Editing a nanobody against MESH1

Target, guanosine-3',5'-bis(diphosphate) 3'-pyrophosphohydrolase MESH1: MGSEAAQLLEAADFAAHKHRQQRRKDPEGTPYINHPIGVARILTHEAGITDIVVLQAALLHDTVEDTDTTLDEVELHFGAQVRRLVEEVTDDKTLPKLERKRQQVEQAPHSSPGAKLVKLADKLYNLRDLNRCTPTVFSTLSSKLLHDIRQSS

Starting nanobody, numbered sequentially rather than by an antibody scheme: QVQLQESGGGLVQPGGSLRLSCAASGFTLSSKLIGWVRQAPGEGREWVSAILDYRDRLYYADSVKGRFTIARDNVKNTLYLLMDSLKSDDTAVYYCARVVKAKGSPPGSGYYWGQGTQVTVSS

This is the structural model for those sequences.
């Protein structure tokens, strides 16, 4: 049984490997691994989340969606609880954009607390990463999302 | 053509041992998740053991830890499962399985399976 620090590092290492050739779509081509680390950091440092299963899922949340990672691979590495959260937050990108949005709305009332936390932190990270929002609109949306994250823990 | 061929199953008494083999062709065994899955009648598939990634980290289901050992021979391109202290609950068809999911494909796992080899633990 590994320490929680070891569990976090293993999830980060796995995600870094899986995303090693993936880049954000910003002008600098930032390594993709910064995103899952940033999402997990929002949860720990801004929302006070300590649940290791939620934090591992945040680190892994794009591995199945964006890489050759399978849900079984996640389960064998990190356990069934982490697999279930990653499954809840993974979109099927082969579906049309409207169908993906419809599924998100249909499934939102049934999402586990951990999945909701990861999804909210993901949205907050992406809003901050966008440079086109006005300062007022960006500040308001970011504050609301952070508040919702803290209320859901 | 990618193929997996399992062998080494059979009838054995409780406490006995078997060695399963999986001969692979059409690809090398290195670097990807590969392992053993079993399915008892009327039950779902269960991963028993696997070599998880390029660092050769090993997975064992709790039910088989200390009793089963997975090994890979890259020269023969063969995966092994050494099963000791067999119990009646180990009775199942054992499959060698390899991950085949493409990057960015739909959620849900993709695998090649062999034809399977029957292991029966019976007094």
């Amino acid at each position: 049984m590994g320490s929680e620090a070891a569990q976090l590092l293993e999830a980060a290492d796995f995600a870094a490997h899986k995303h090693r050739q993936q880049r954000r779509k910003d002008p600098e081509g930032t390594p993709y691994i910064n995103h899952p680390i940033g999402v997990a950091r929002i949860l720990t440092h801004e929302a006070g989340i300590t649940d290791i299963v939620v934090l591992q899922a945040a680190l892994l949340h794009d591995t199945v969606e964006d890489t050759d990672t399978t849900l079984d691979e996640v389960e064998l590495h990190f356990g069934a609880q982490v697999r279930r959260l990653v499954e809840e937050v993974t979109d099927d990108k082969t579906l049309p954009k409207l169908e993906r949005k419809r599924q998100q709305v249909e499934q939102a009332p049934h999402s586990s607390p951990g999945a909701k936390l990861v999804k909210l932190a993901d949205k907050l990270y992406n809003l901050r990463d966008l440079n086109r929002c006005t300062p007022t609109v960006f500040s308001t949306l970011s504050s609301k999302l952070l508040h919702d994250i803290r209320q859901s823990s | 053509q990618v193929q997996l061929q399992e062998s080494g199953g059979g009838l054995v008494q409780p406490g006995g041992s078997l060695r399963l083999s999986c001969a692979a062709s059409g690809f090398t065994l290195s670097s990807k998740l590969i392992g053993w899955v079993r399915q008892a009648p009327g039950e779902g598939r269960e991963w028993v053991s696997a070599i998880l990634d390029y660092r050769d980290r090993l997975y064992y289901a709790d039910s088989v830890k200390g009793r089963f050992t997975i090994a890979r021979d890259n020269v023969k391109n063969t995966l092994y499962l050494l099963m000791d202290s067999l119990k009646s609950d180990d009775t199942a068809v054992y499959y060698c399985a390899r991950v085949v999911k493409a990057k960015g494909s739909p959620p849900g796992s993709g695998y090649y399976w062999g034809q399977g080899t029957q292991v029966t633990v019976s007094s």

All structures and binding outcomes below were computed, and none was measured in an experiment.

Design 1. Predicted binding to the target under R57N+S105M was preserved. In CDR2, Arg57 had formed a salt bridge with target Glu10 and a hydrogen bond to target His77, whereas Asn57 only rested against His77. Position 105, in CDR3, had no stable partner before or after. New interactions nearby, including a salt bridge from binder Asp53 to target Lys18, may have offset the losses. The starting nanobody remained the parent sequence.

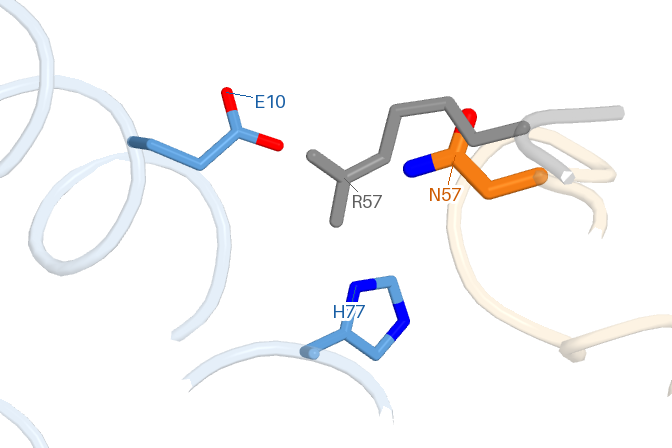
R57N beside target Glu10 and His77, with the old side chain in gray, the new one in orange and target residues in blue. Each close-up shows one of several predicted models, with close polar atoms joined by dashes; the description keeps to bonds found in a majority of the models.

Design 2. The K101A+P106N change seemed to hurt predicted binding. In CDR3, Lys101 had hydrogen-bonded to the backbone of target Val64, Thr67 and Thr69, and Pro106 had touched target Thr94. The variant could not be placed reliably on the target. Alanine has no side-chain amine to offer that loop's carbonyls, a plausible cause, although the two edits were not separated. Neither was kept.

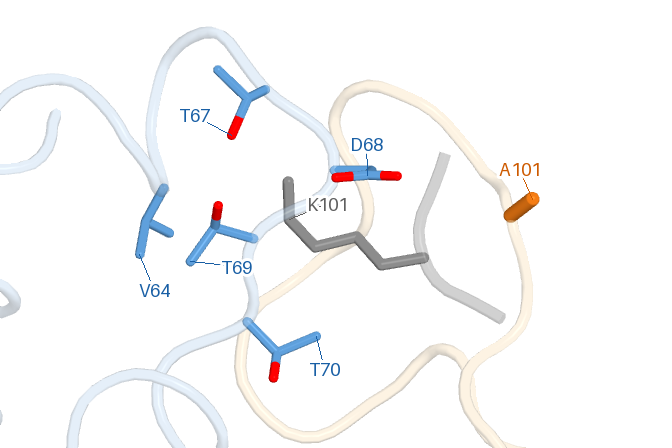
K101A, laid onto the parent's pose, with target Val64, Thr67, Asp68, Thr69 and Thr70.

Design 3. With R55Y+K101W, predicted affinity fell far below that of the parent sequence, which was retained. The edits removed the salt bridges from CDR2 Arg55 to target Glu10 and Asp13, and put a bulky ring where binder Lys101 had met the target loop. No dependable binding arrangement emerged. Giving up two positive charges against an acidic surface may have contributed, as may crowding by tryptophan.

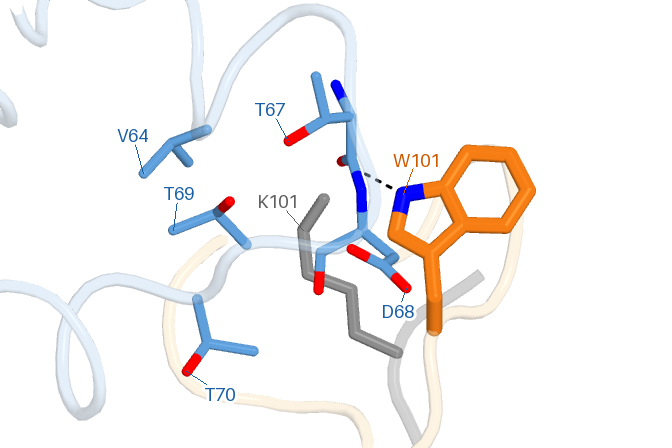
K101W with target Val64, Thr67, Asp68, Thr69 and Thr70.

Design 4. The Y54A+P107E variant was predicted to bind the target worse and was dropped. Tyr54 in CDR2 had leaned on target His17, and Pro107 in CDR3 on target Thr90 and Asp92. Neither replacement held a lasting contact. Alanine was probably too short to reach the helix, and glutamate may have been unwelcome beside an aspartate, so either could have been responsible.

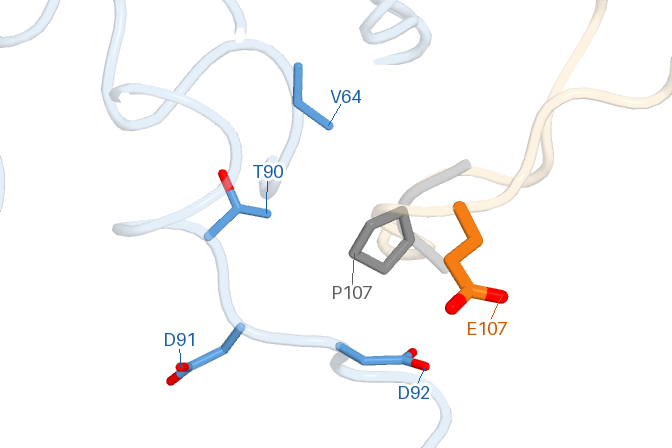
P107E with target Val64, Thr90, Asp91 and Asp92.

Design 5. Modelled binding under R57L+Y59H was impaired. In CDR2, Leu57 only grazed target Glu10, without arginine's salt bridge or its hydrogen bond to target His77. His59 still lay against target Leu76, as tyrosine had. Since design 1 had tolerated losing Arg57, the cost may have come from a nonpolar leucine near an acid, or from a smaller, more polar ring covering Leu76. The parent sequence stood.

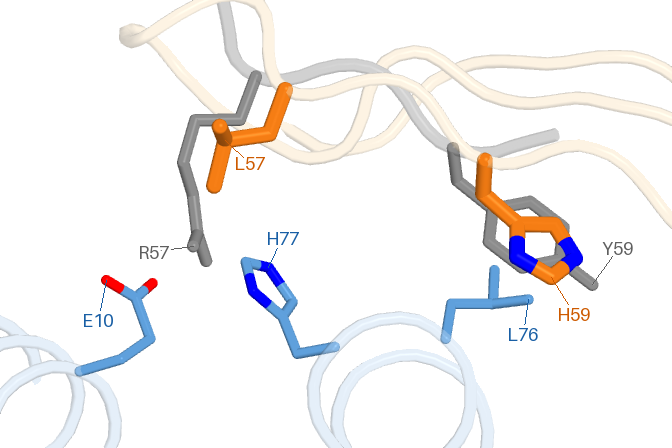
R57L+Y59H with target Glu10, Leu76 and His77.

Design 6. The Y54L change seemed to do little to predicted binding and was not adopted. Where the CDR2 tyrosine had touched target His17, leucine nestled among target Phe14, His17 and His77. Elsewhere, binder Asp53 gained a salt bridge to target Lys18 while binder Arg55 lost its bridge to target Glu10. A sizeable hydrophobic side chain apparently sufficed at 54 in this background, even without a ring or hydroxyl.

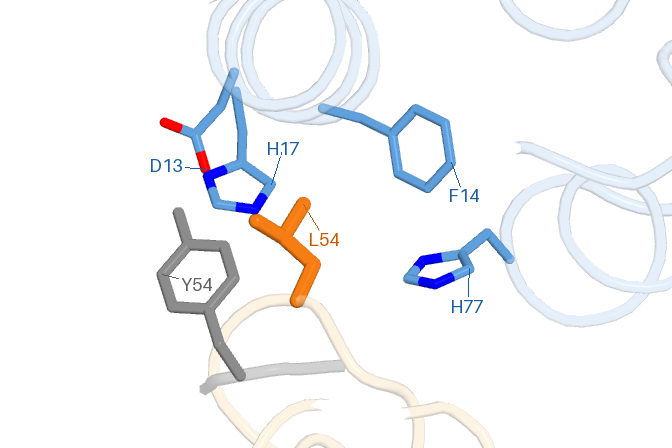
Y54L, with the old binder laid onto the new pose, beside target Asp13, Phe14, His17 and His77.

Design 7. Relative to the parent sequence, R55N+P106H neither raised nor lowered computed affinity appreciably. Asn55 in CDR2 gave up the salt bridges to target Glu10 and Asp13, but neighbouring binder Tyr54 gained hydrogen bonds to Asp13, perhaps compensating. In CDR3, His106 met target Asp92 where proline had met Thr94. The edits were not kept, but their tolerance pointed to the replacement of Lys101 as the likelier problem in designs 2 and 3.

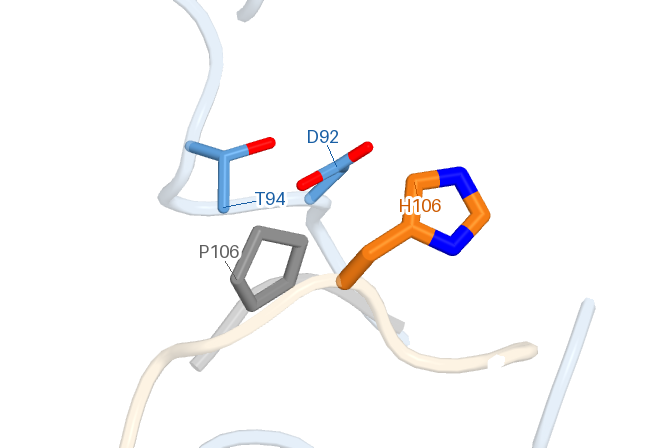
P106H with target Asp92 and Thr94.

Design 8. The R57S+V100A variant was predicted to bind the target better and became the parent sequence. Ser57 in CDR2 lost arginine's hold on target Glu10 and merely brushed target His77. Position 100 in CDR3 had no persistent contact as either residue. Binder Asp53 gained a salt bridge with target Lys18, while also coming near the like-charged target Asp68 and Glu73. These contacts did not explain the gain, and neither edit could be credited alone.

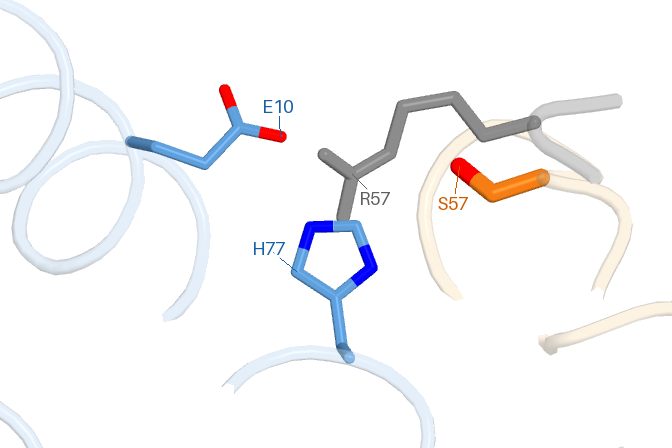
R57S with target Glu10 and His77.

Design 9. Predicted binding under L33Y+Y54R was severely impaired, and both edits were discarded. In the parent sequence, CDR1 Leu33 sat against target Glu73, while CDR2 Tyr54 fitted among target Glu10, Asp13, Phe14, His17 and His77 and hydrogen-bonded to Asp13. The variant yielded no trustworthy complex. Tyrosine may have been too large at 33, or arginine's charged tip a poor match for the rings around 54 despite the nearby acids.

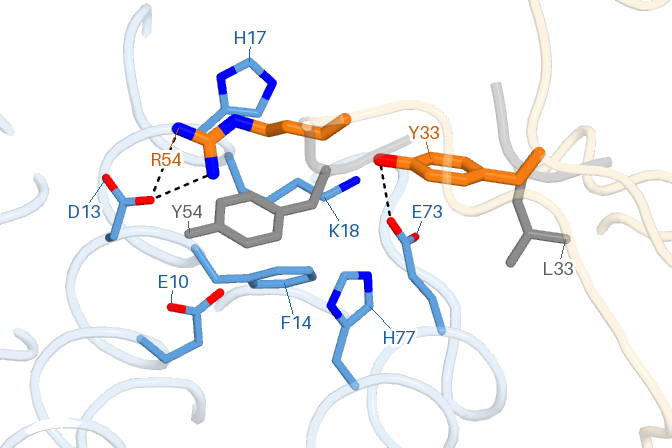
L33Y+Y54R with target Glu10, Asp13, Phe14, His17, Lys18, Glu73 and His77.

Design 10. The D53P change seemed to help modelled binding and was carried forward. Asp53 in CDR2 had paired with target Lys18 but also lain near target Asp68 and Glu73. Uncharged proline simply packed against Glu73. Relief of repulsion, or a stiffer loop, may have outweighed losing both that salt bridge and the one between binder Lys32 and target Asp68.

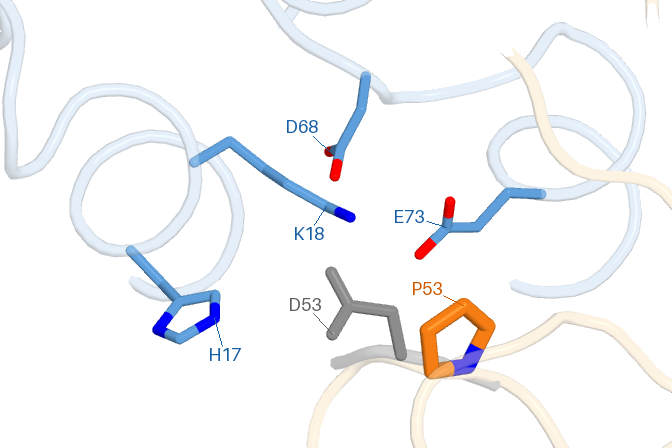
D53P with target His17, Lys18, Asp68 and Glu73.

Design 11. With K32Y+P107T, expected affinity stayed about level with the parent sequence, which was retained. Position 32 in CDR1 had no consistent partner as lysine or tyrosine. In CDR3, Thr107 kept proline's packing against target Thr90 and Asp92, suggesting that another compact, partly nonpolar residue could fill the same space.

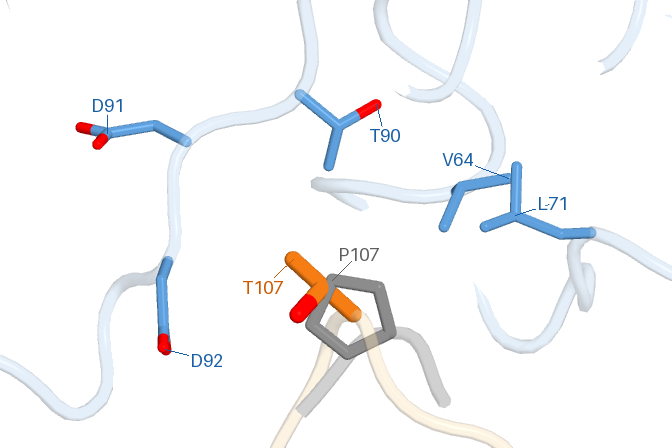
P107T with target Val64, Leu71, Thr90, Asp91 and Asp92.

Design 12. The P53E+V99Q variant bound the target better in the prediction and became the parent sequence. Where proline had only touched target Glu73, CDR2 Glu53 formed a salt bridge with target Lys18, a hydrogen bond to target His17 and a backbone hydrogen bond to Glu73, despite their like charges. Its longer reach may have placed the charge better than aspartate's had, away from target Asp68. In CDR3, Gln99 kept valine's contact with target Thr70 and added a hydrogen bond to the backbone of Asp68, which also regained its salt bridge with binder Lys32. Either edit, or both, could have produced the gain.

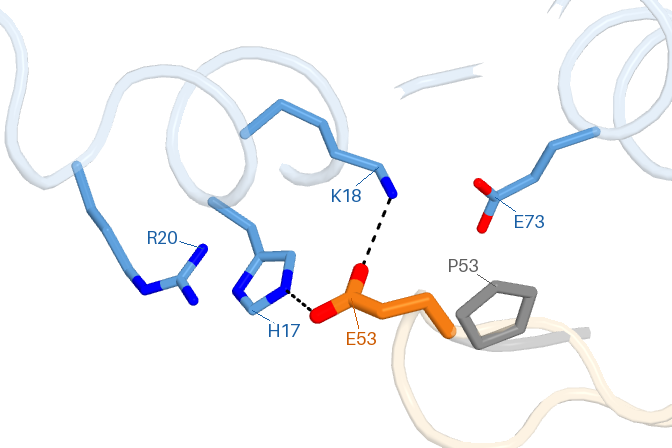
P53E with target His17, Lys18, Arg20 and Glu73.

Design 13. Computed binding under P107N was impaired, so proline stayed. In this parent sequence, CDR3 Pro107 rested on target Leu71 and Thr90. Asparagine left Thr90, touched target Val64, Thr70 and Leu71, and hydrogen-bonded to the Leu71 backbone. The contacts alone did not account for the decline. Burying an amide or loosening the loop may have cost more than the new bond returned.

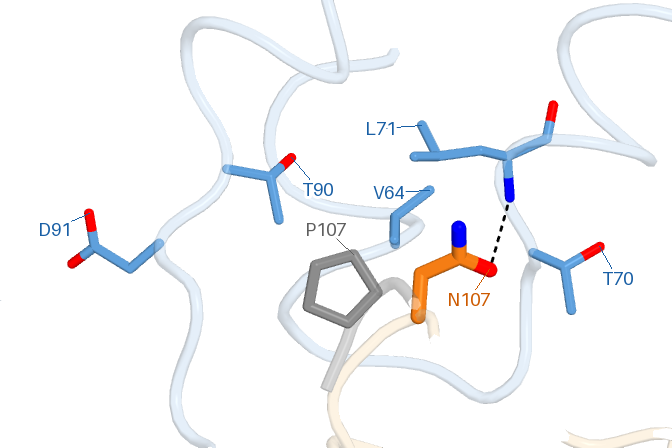
P107N with target Val64, Thr70, Leu71, Thr90 and Asp91.

Design 14. The Y54N change seemed to hurt predicted binding greatly and was rejected. Asn54 in CDR2 kept the hydrogen bond to target Asp13 and contact with target Phe14. It lost tyrosine's packing on target Glu10, Asp13, His17 and His77, along with the backbone hydrogen bond to target Glu73. Given the earlier tolerance of leucine, filling this site with nonpolar bulk appeared to matter more than bonding to Asp13.

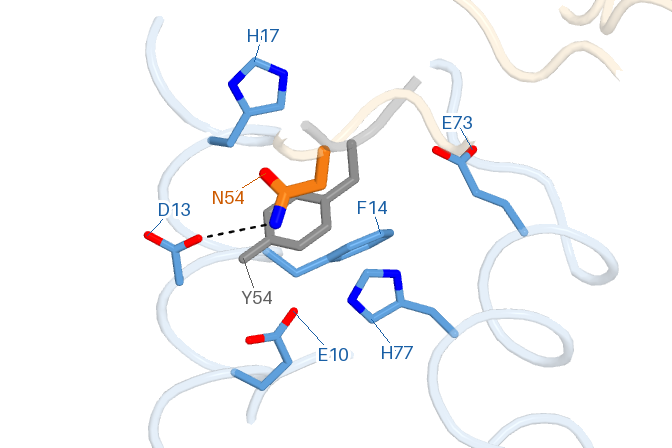
Y54N with target Glu10, Asp13, Phe14, His17, Glu73 and His77.

Design 15. Relative to the parent sequence, G108S left predicted affinity about the same. Neither glycine nor serine at this CDR3 position engaged the target steadily, so the added hydroxyl presumably had little to offer or disturb. The edit was not kept.

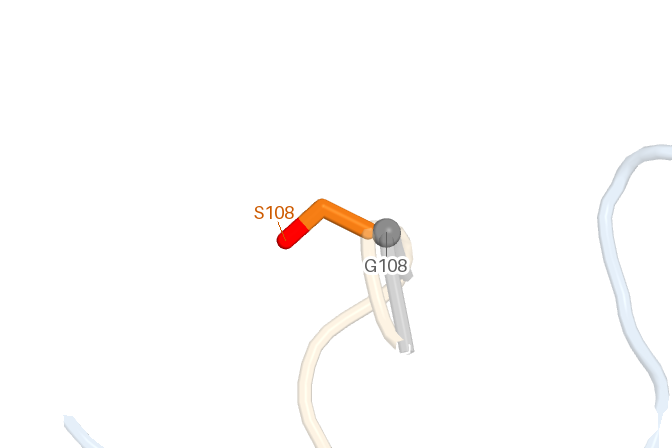
G108S, with no target residue near enough to be drawn.

Design 16. The L52V+Y59V variant was expected to bind the target worse and was set aside. In CDR2, Val52 kept leucine's contacts with target Glu73 and Leu76 but no longer reached His77. Val59 still touched Leu76, with a much smaller side chain than tyrosine. A backbone hydrogen bond between binder Gly104 and target Thr67 also disappeared. Thinner coverage of the target helix was a likely cause, though each edit's share was unresolved.

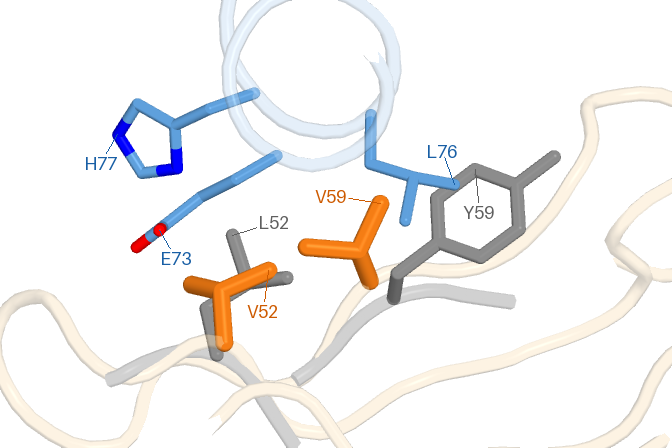
L52V+Y59V with target Glu73, Leu76 and His77.

The best design overall was design 12, which carried D53E+R57S+V99Q+V100A and was predicted to bind far better than the starting nanobody, with a confidently modelled interface.

Final sequence: QVQLQESGGGLVQPGGSLRLSCAASGFTLSSKLIGWVRQAPGEGREWVSAILEYRDSLYYADSVKGRFTIARDNVKNTLYLLMDSLKSDDTAVYYCARQAKAKGSPPGSGYYWGQGTQVTVSS

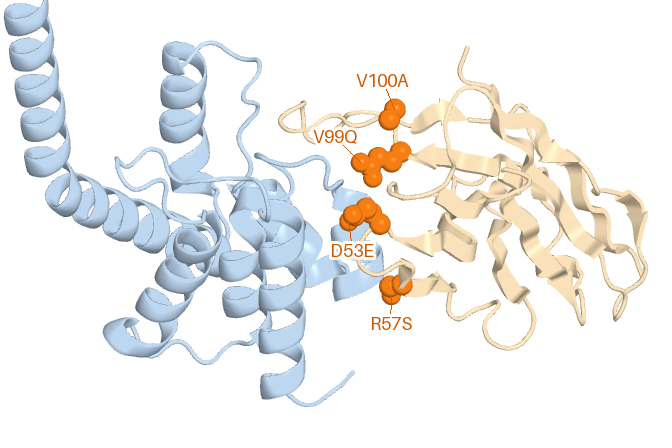
The whole final complex, with the target in pale blue, the binder in pale orange and side chains that differ from the start as orange spheres.

Against the target's helices, the predictions favored substantial nonpolar surface from CDR2. The clearest case was binder position 54, where tyrosine, or leucine in an earlier background, filled the space by target Phe14, His17 and His77. Binder Leu52 and Tyr59 covered target Leu76, and designs that shrank them fared worse. At binder 53, proline beat aspartate, and glutamate reaching target His17 and Lys18 did better still when paired with Gln99. Small residues at binder 57 and 100 were likewise favored as a pair.

Against the target's loops, the predictions favored hydrogen-bond donors in CDR3, with Lys101 and Gln99 addressing the backbone between target Val64 and Asp68. They also favored a compact proline or threonine at binder 107, near target Thr90. Binder positions 32, 55, 105, 106 and 108 each tolerated a substitution.

The predictions disfavored asparagine at binder 54 or 107. They also went against paired edits that removed Lys101, put alanine or arginine at 54, placed glutamate at 107 or enlarged Leu33, although individual blame there was uncertain. Acidic as this surface was, the salt bridges from binder Arg55 and Arg57 appeared dispensable, and the predictions favored close packing and well-placed hydrogen bonds over positive charge alone.